The binder covers a largely hydrophobic surface on a Crp/Fnr family transcriptional regulator from Ilyobacter, formed by a long helix near the end of the chain and a neighbouring patch of shorter helix, loops and strand. Nothing described here has been made or assayed: the structures and their effects on binding are all computed.

The target sequence is: MIDKKVLDRIFEILPKTSLFGGISEEEIEYFAMLMEEVRYKEGDVIFSEGEPPGDSYLILDGKVDFLMLGEKLGTVKDGKLFGVVAPLGIQKQLSTAIAKTDITLAVIPKMALLKISEERQELFGKIMFNIARDLARNLILVKKILMEHMEWCKID

The starting design, an 83-residue minibinder, is: SNEDAEKLLDYFLENVDKFTLEESYNTLVKIVEESIDIPKVIDRVIDYLLGEAEKRGDPKYAGSAAIALAQLYHPVLEHIKNH

Backbone model:
């Protein structure tokens, strides 16, 4: 049996997340069966810059800060997915993720997407499109930071 | 050069059917790495990959496009980190 508390929390955040766009209630239940709940306290490190690829996370409640070389890159809140870049890109973590508040996360194990790709190919395609759209949006924001940095260097 | 990077991207996109999906997306990541200071090239690559991911009903396109988009973060963030 799936953890009803995790599933109930996922349905509560649906208006705040793009991860489940175009995905049926039955498909959300199937995907949620592959997840686990974890909690962190404010100030806890979820993962650090340079670590090997790990699990991905959906924020069910609270906020997470991202840092690179000690500088804050941004903050995300409930409904946002994070930690997908390293495992998808088969690369080390590019930033440090720290709990900005007490947080509750749904853990998406590295192997969950592989399992879905083998058992539910159409669902896999929907999930990966939703992730790709989120990645593209975030990359546009990161690119703006890069362009601003390069403009500052030229001025100075 | 800026012109060289855009011409390479133009050539690649005109000939994309001559490559496997993996070859195509690895090449796009490399084009961004070589053109990190050219915002138009990065934007065009992001738009192309998102369009590829939108081909729903073919999960290999969505999966491979998401992987390529994730891989683009490395050159962008490494450039910021080193400068």
């Amino acid at each position: 049996m799936i953890d009803k508390k995790v599933l109930d929390r996922i349905f509560e955040i649906l208006p705040k997340t793009s991860l489940f766009g175009g995905i049926s209630e039955e498909e959300i239940e199937y995907f949620a069966m592959l997840m686990e709940e974890v909690r962190y306290k404010e100030g806890d490190v979820i993962f650090s810059e340079g670590e090997p690829p790990g699990d991905s996370y959906l924020i069910l409640d609270g906020k997470v800060d991202f840092l690179m070389l000690g500088e804050k890159l941004g903050t995300v809140k409930d409904g946002k997915l994070f930690g997908v870049v390293a495992p998808l890109g088969i690369q080390k973590q590019l930033s440090t993720a720290i709990a900005k508040t007490d947080i509750t996360l749904a853990v998406i194990p590295k192997m969950a997407l592989l399992k879905i790709s083998e058992e539910r190919q159409e669902l896999f395609g929907k999930i990966m499109f939703n992730i790709a759209r989120d990645l593209a949006r975030n990359l546009i924001l990161v690119k703006k930071i890069l362009m601003e940095h390069m403009e500052w260097c030229k001025i100075d | 050069s800026n012109e060289d990077a855009e011409k390479l991207l133009d050539y690649f996109l005109e000939n994309v059917d001559k490559f496997t999906l993996e070859e195509s997306y690895n090449t796009l990541v490399k084009i961004v790495e070589e053109s990190i200071d050219i915002p138009k090239v990065i934007d065009r690559v992001i738009d192309y990959l998102l369009g590829e991911a939108e081909k729903r009903g073919d999960p290999k396109y969505a999966g491979s496009a998401a992987i390529a988009l994730a891989q683009l973060y490395h050159p962008v963030l490494e450039h910021i980190k080193n400068h």

The binder meets this surface mainly with its third and fourth helices. Each variant is built on the running best, initially the starting design, and compared with it.

Aspartate in place of the binder's Ala66 scores far below the starting design. The alanine sits in the fourth helix, against Ala132 of the target's long helix. Aspartate only grazes that residue, the binder shifts, and its contacts with target Phe129, Arg133 and Met150 change or fall away. A charged group probably cannot stay solvated in such a tight, nonpolar spot.

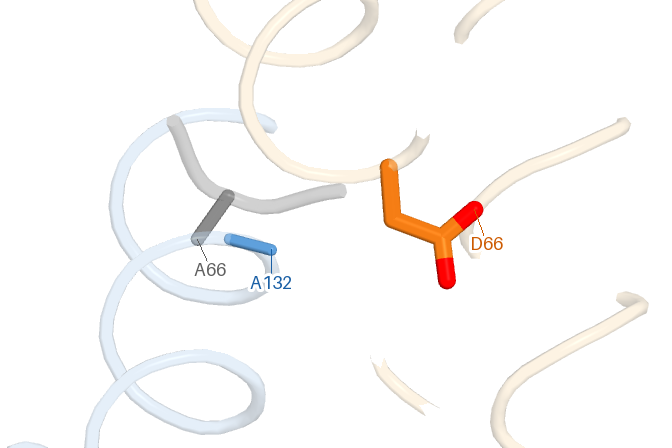
Aspartate in place of Ala66 near target Ala132, with the old binder overlaid on the new pose, the old side chain gray, the new one orange and the target blue. Only one of the repeated predictions is pictured each time, with dashes for its possible hydrogen bonds; the text goes by what most predictions agree on, which may be fewer bonds.

Phenylalanine in place of the binder's Leu69, one turn further along, is predicted to be deleterious. Both side chains touch target Ala132, Leu135 and Ala136, so the ring finds no new partner. Meanwhile binder Ala70 loses its backbone hydrogen bond to target Gln91, and binder Val76 leaves target Val142. The extra bulk may disturb how the helix sits.

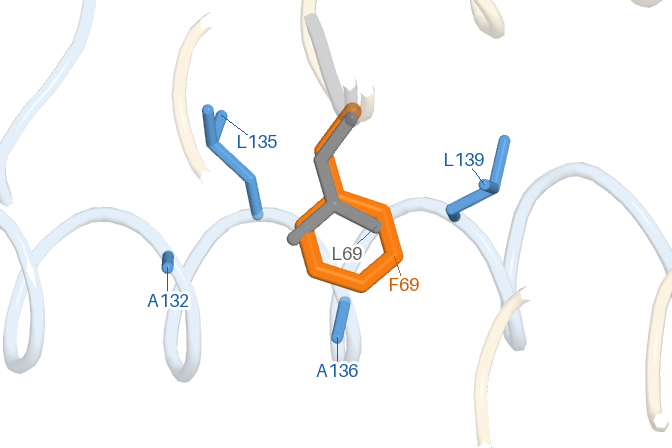
Phenylalanine in place of binder Leu69, with target Ala132, Leu135, Ala136 and Leu139.

With phenylalanine in place of Tyr25, in the binder's second helix, the variant scores above the running best and replaces it. Neither residue makes lasting contact with the target, so the interface does not explain the gain. Removing the hydroxyl might suit the binder's own packing.

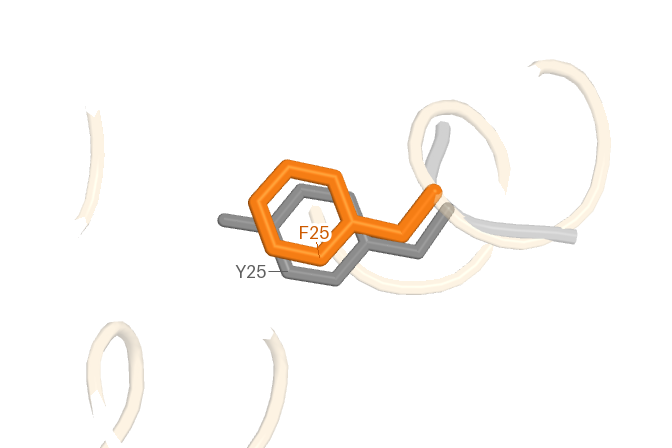
Phenylalanine in place of Tyr25, with no target residue near enough to draw.

Asparagine in place of Gly63, in the binder's fourth helix, is predicted to be beneficial and is also carried forward. Glycine only brushes target Phe124 and Met128, whereas asparagine rests against both, although binder Pro59 loses touch with target Gln121. The likely advantage is that a side chain now fills space that glycine leaves empty.

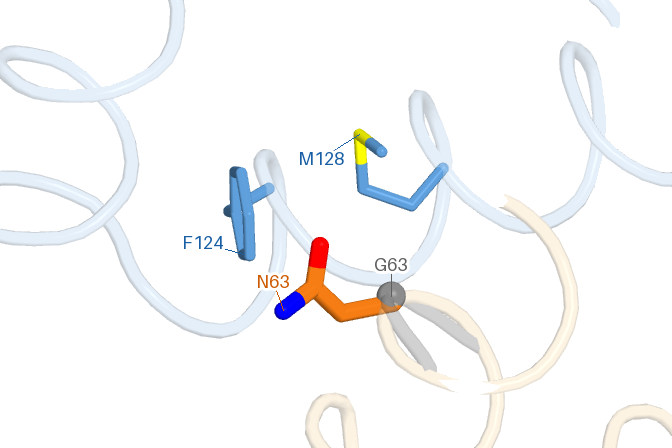
Asparagine in place of Gly63, with target Phe124 and Met128.

A variant with glutamate in place of the binder's Tyr73 scores far below the running best. From the middle of the fourth helix, the tyrosine lies against target Val85, Leu135, Asn138 and Leu139 and hydrogen-bonds to the backbone of both leucines. Glutamate gives all this up, touching target Leu94 and Val142 instead, and the salt bridge from binder Lys81 to target Glu49 breaks. This mostly nonpolar pocket seems a poor home for a carboxylate.

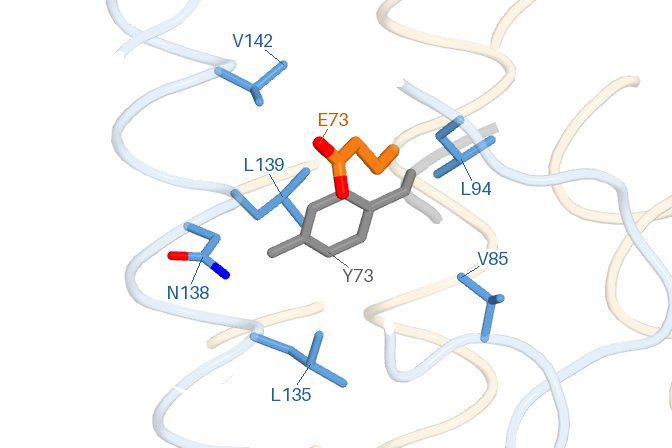
Glutamate in place of Tyr73, with target Val85, Leu94, Leu135, Asn138, Leu139 and Val142.

Tyrosine in place of the adjacent His74 is predicted to be neutral and is not kept. Histidine makes only glancing contact with target Gln91 and Leu94. Tyrosine engages both, reaches Val85 and hydrogen-bonds to the backbone of Lys92. However, binder Leu77 and Ile80 both lose target Met68, which may cancel the gain.

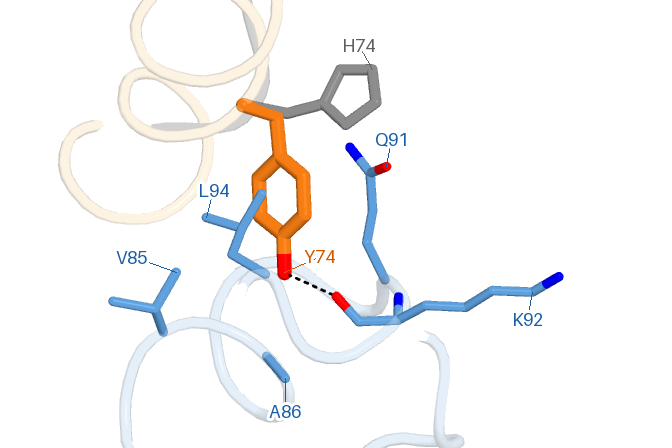
Tyrosine in place of His74, with target Val85, Gln91, Lys92 and Leu94.

The next variant combines histidine in place of Ala62, methionine in place of Ile80 and glutamate in place of Lys81, all in the binder's fourth helix. It scores far below the running best. Histidine gains a hydrogen bond to the backbone of target Gly125 but loses the alanine's contact with Met128. Methionine keeps target Leu146 and loses Met68. Glutamate still touches target Met68 and Leu69, but replaces the salt bridge to Glu49 with a like charge. Any of the three could contribute, and this variant cannot separate them.

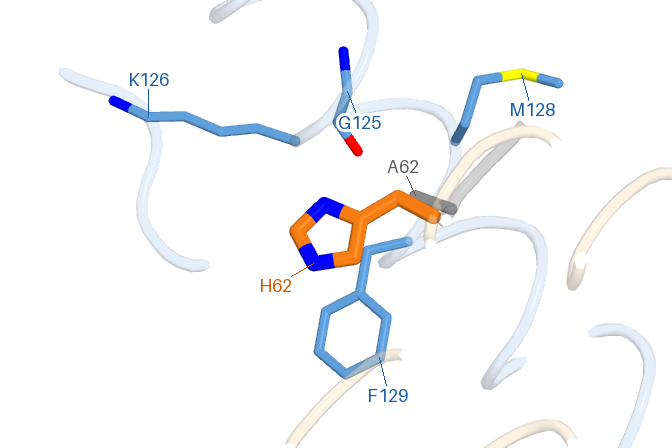
Histidine in place of Ala62, with target Gly125, Met128 and Phe129.

Methionine in place of Ala53, in the binder's third helix, scores level with the running best, which stands. The longer side chain keeps the contact with target Phe129 and adds Ala132, but binder Leu50 loses Ala132 in turn. One hydrophobic contact appears simply to substitute for another.

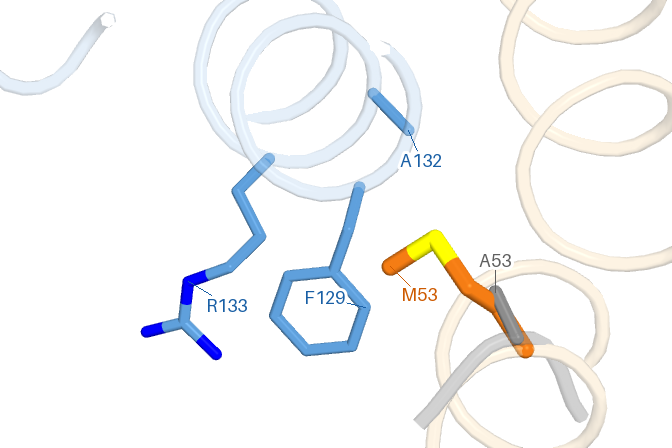
Methionine in place of Ala53, with target Phe129, Ala132 and Arg133.

Asparagine in place of His83, the binder's terminal residue, is predicted to be neutral and is set aside. Histidine only skims target His149, and asparagine has no stable partner, so there seems to be little to lose.

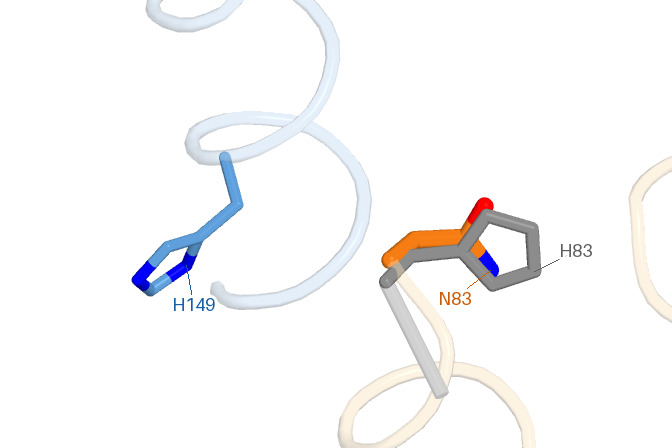
Asparagine in place of His83, with target His149.

Threonine in place of the binder's Ala66 scores below the running best. It retains target Ala132, adds Met128 and Ile131, and hydrogen-bonds to the Met128 backbone. Nearby, though, binder Ala53, Pro59 and Ala62 lose their respective contacts with target Phe129, Gly125 and Met128. Taken with the aspartate result, this suggests that a larger, more polar residue here unsettles the close approach of the helices.

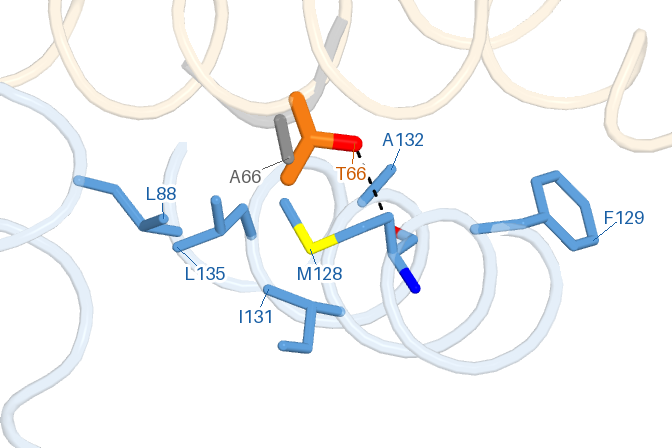
Threonine in place of Ala66, with target Met128, Ile131 and Ala132.

The prediction for lysine in place of the binder's Ile80 is deleterious. Isoleucine nestles against target Met68 and Leu146, while lysine only grazes target Leu73, Ile145, Leu146 and His149. The neighbouring salt bridge between binder Lys81 and target Glu49 also disappears. A flexible, charged side chain presumably covers this hydrophobic patch less well.

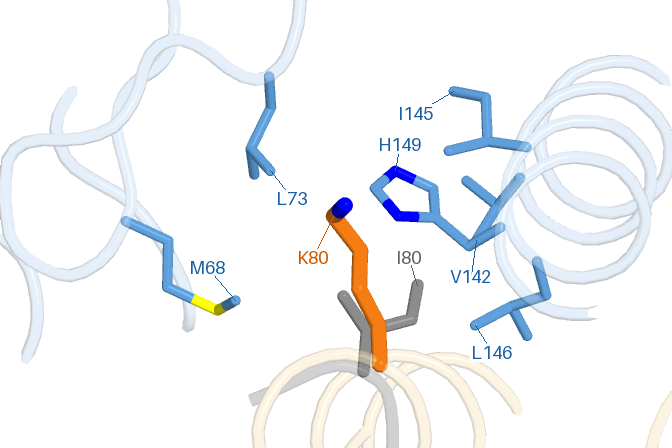
Lysine in place of Ile80, with target Met68, Leu73, Ile145, Leu146 and His149.

Three binder edits come together next: alanine in place of Ser24, glutamate in place of Tyr73 and lysine in place of His83. The variant scores far below the running best. Position 24, in the second helix, is out of contact before and after, and position 83 loses only its faint touch on target His149. Glutamate retains just Leu139 of the tyrosine's target partners. Since that edit alone causes a large drop, it is the probable cause here.

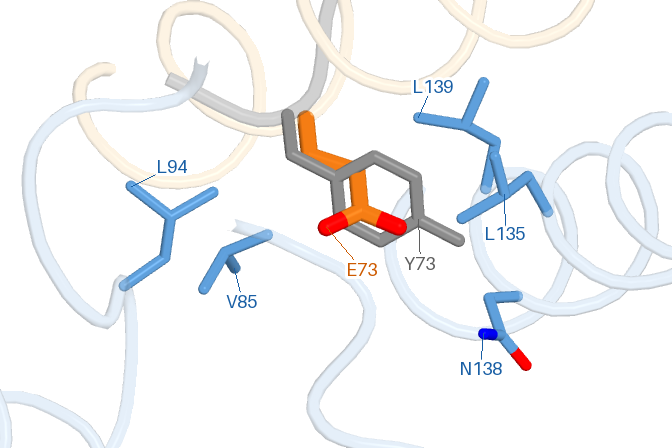
Glutamate in place of Tyr73 in the combined variant, with target Val85, Leu135, Asn138 and Leu139.

Another variant carries lysine in place of Leu8, methionine in place of Phe19 and tyrosine in place of His74. It scores above the running best, and all three edits are carried forward. Binder positions 8, in the first helix, and 19, in a loop, remain clear of the target, while Tyr74 settles against target Leu94. Binder Ile38 and Pro39 gain contact with target Leu146, and Pro39 with Lys143, while some contacts with target Ala136 and Leu139 lapse. The tyrosine alone is predicted to be neutral, and the other edits are not tried singly, so the credit belongs to the combination.

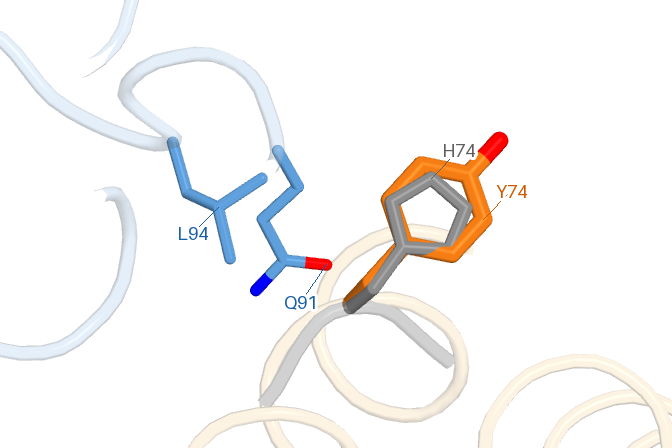
Tyrosine in place of His74 in the combined variant, with target Gln91 and Leu94.

Valine in place of Ile38, in the binder's third helix, scores about the same as the new running best and is not adopted. Both branched side chains reach target Leu146, so the extra carbon of isoleucine appears dispensable.

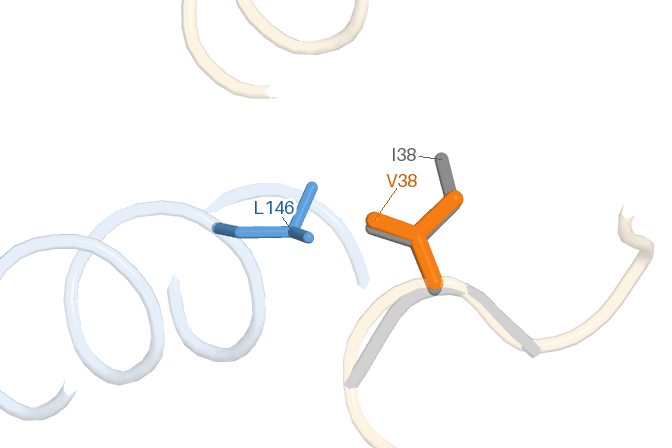
Valine in place of Ile38, with target Leu146.

Phenylalanine in place of the binder's Tyr73 is predicted to be neutral, and the tyrosine stays. The ring keeps target Val85, Leu135, Asn138 and Leu139 and adds Val142, but without a hydroxyl it makes neither backbone hydrogen bond. Binder Ala70 does regain its bond to target Gln91. Filling the pocket with a ring evidently matters more than the hydroxyl does.

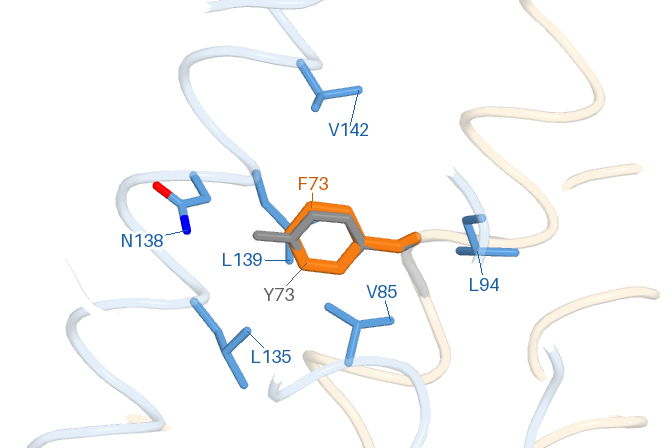
Phenylalanine in place of Tyr73, with target Val85, Leu135, Asn138, Leu139 and Val142.

Glutamate in place of Tyr73, now on the current running best, scores below it, a clear drop though smaller than before. It holds target Val85 and Leu139 but loses Leu135, Asn138 and both hydrogen bonds. New contacts elsewhere, including binder Tyr74 with target Val85, may soften the loss.

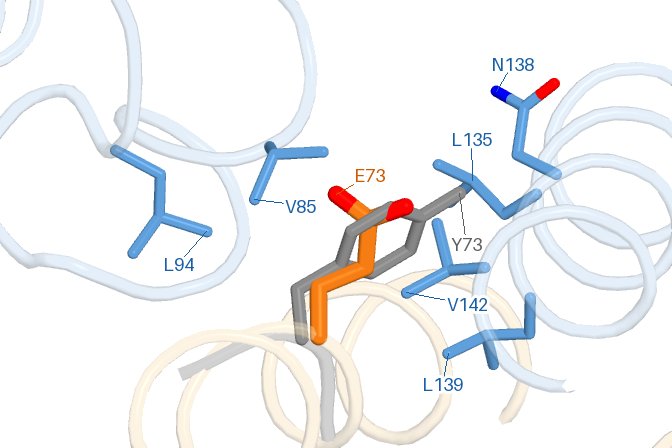
Glutamate in place of Tyr73, with target Val85, Leu135, Asn138 and Leu139.

The best design overall has lysine in place of Leu8, methionine in place of Phe19, phenylalanine in place of Tyr25, asparagine in place of Gly63 and tyrosine in place of His74. It scores far above the starting design, and its interface is predicted with confidence.

Its sequence is: SNEDAEKKLDYFLENVDKMTLEESFNTLVKIVEESIDIPKVIDRVIDYLLGEAEKRGDPKYANSAAIALAQLYYPVLEHIKNH

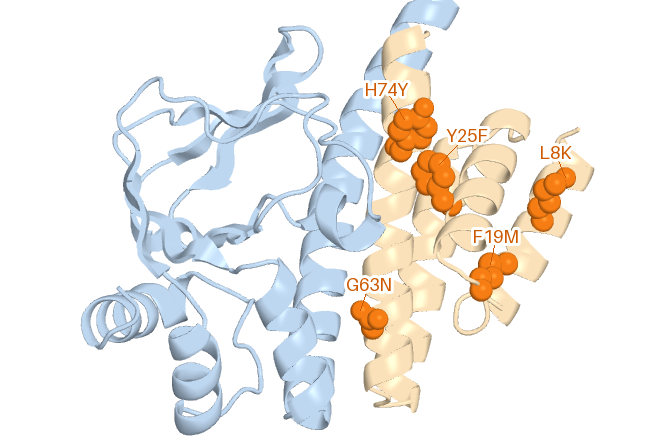
The final complex, with the target pale blue, the binder pale orange and the side chains that differ from the start as orange spheres.

The predictions favor a binder that lays two helices closely along this target's long helix. Binder position 73 needs an aromatic ring, tyrosine or phenylalanine, among target Val85, Leu135, Asn138 and Leu139. Opposite target Ala132, small alanine suits position 66 and leucine suits 69, while asparagine is preferred to glycine at 63, against target Phe124 and Met128. Isoleucine at 80 and isoleucine or valine at 38 cover target Leu146. The salt bridges from binder Asp43 to target Lys143 and from Lys81 to Glu49 persist in the best design, though neither is tested alone.

The predictions disfavor charge at binder positions 66, 73 and 80, and added bulk at 66 and 69. New contacts tend to bring no benefit when neighbours lose theirs, and residues away from the interface deserve attention too, as phenylalanine at 25 shows.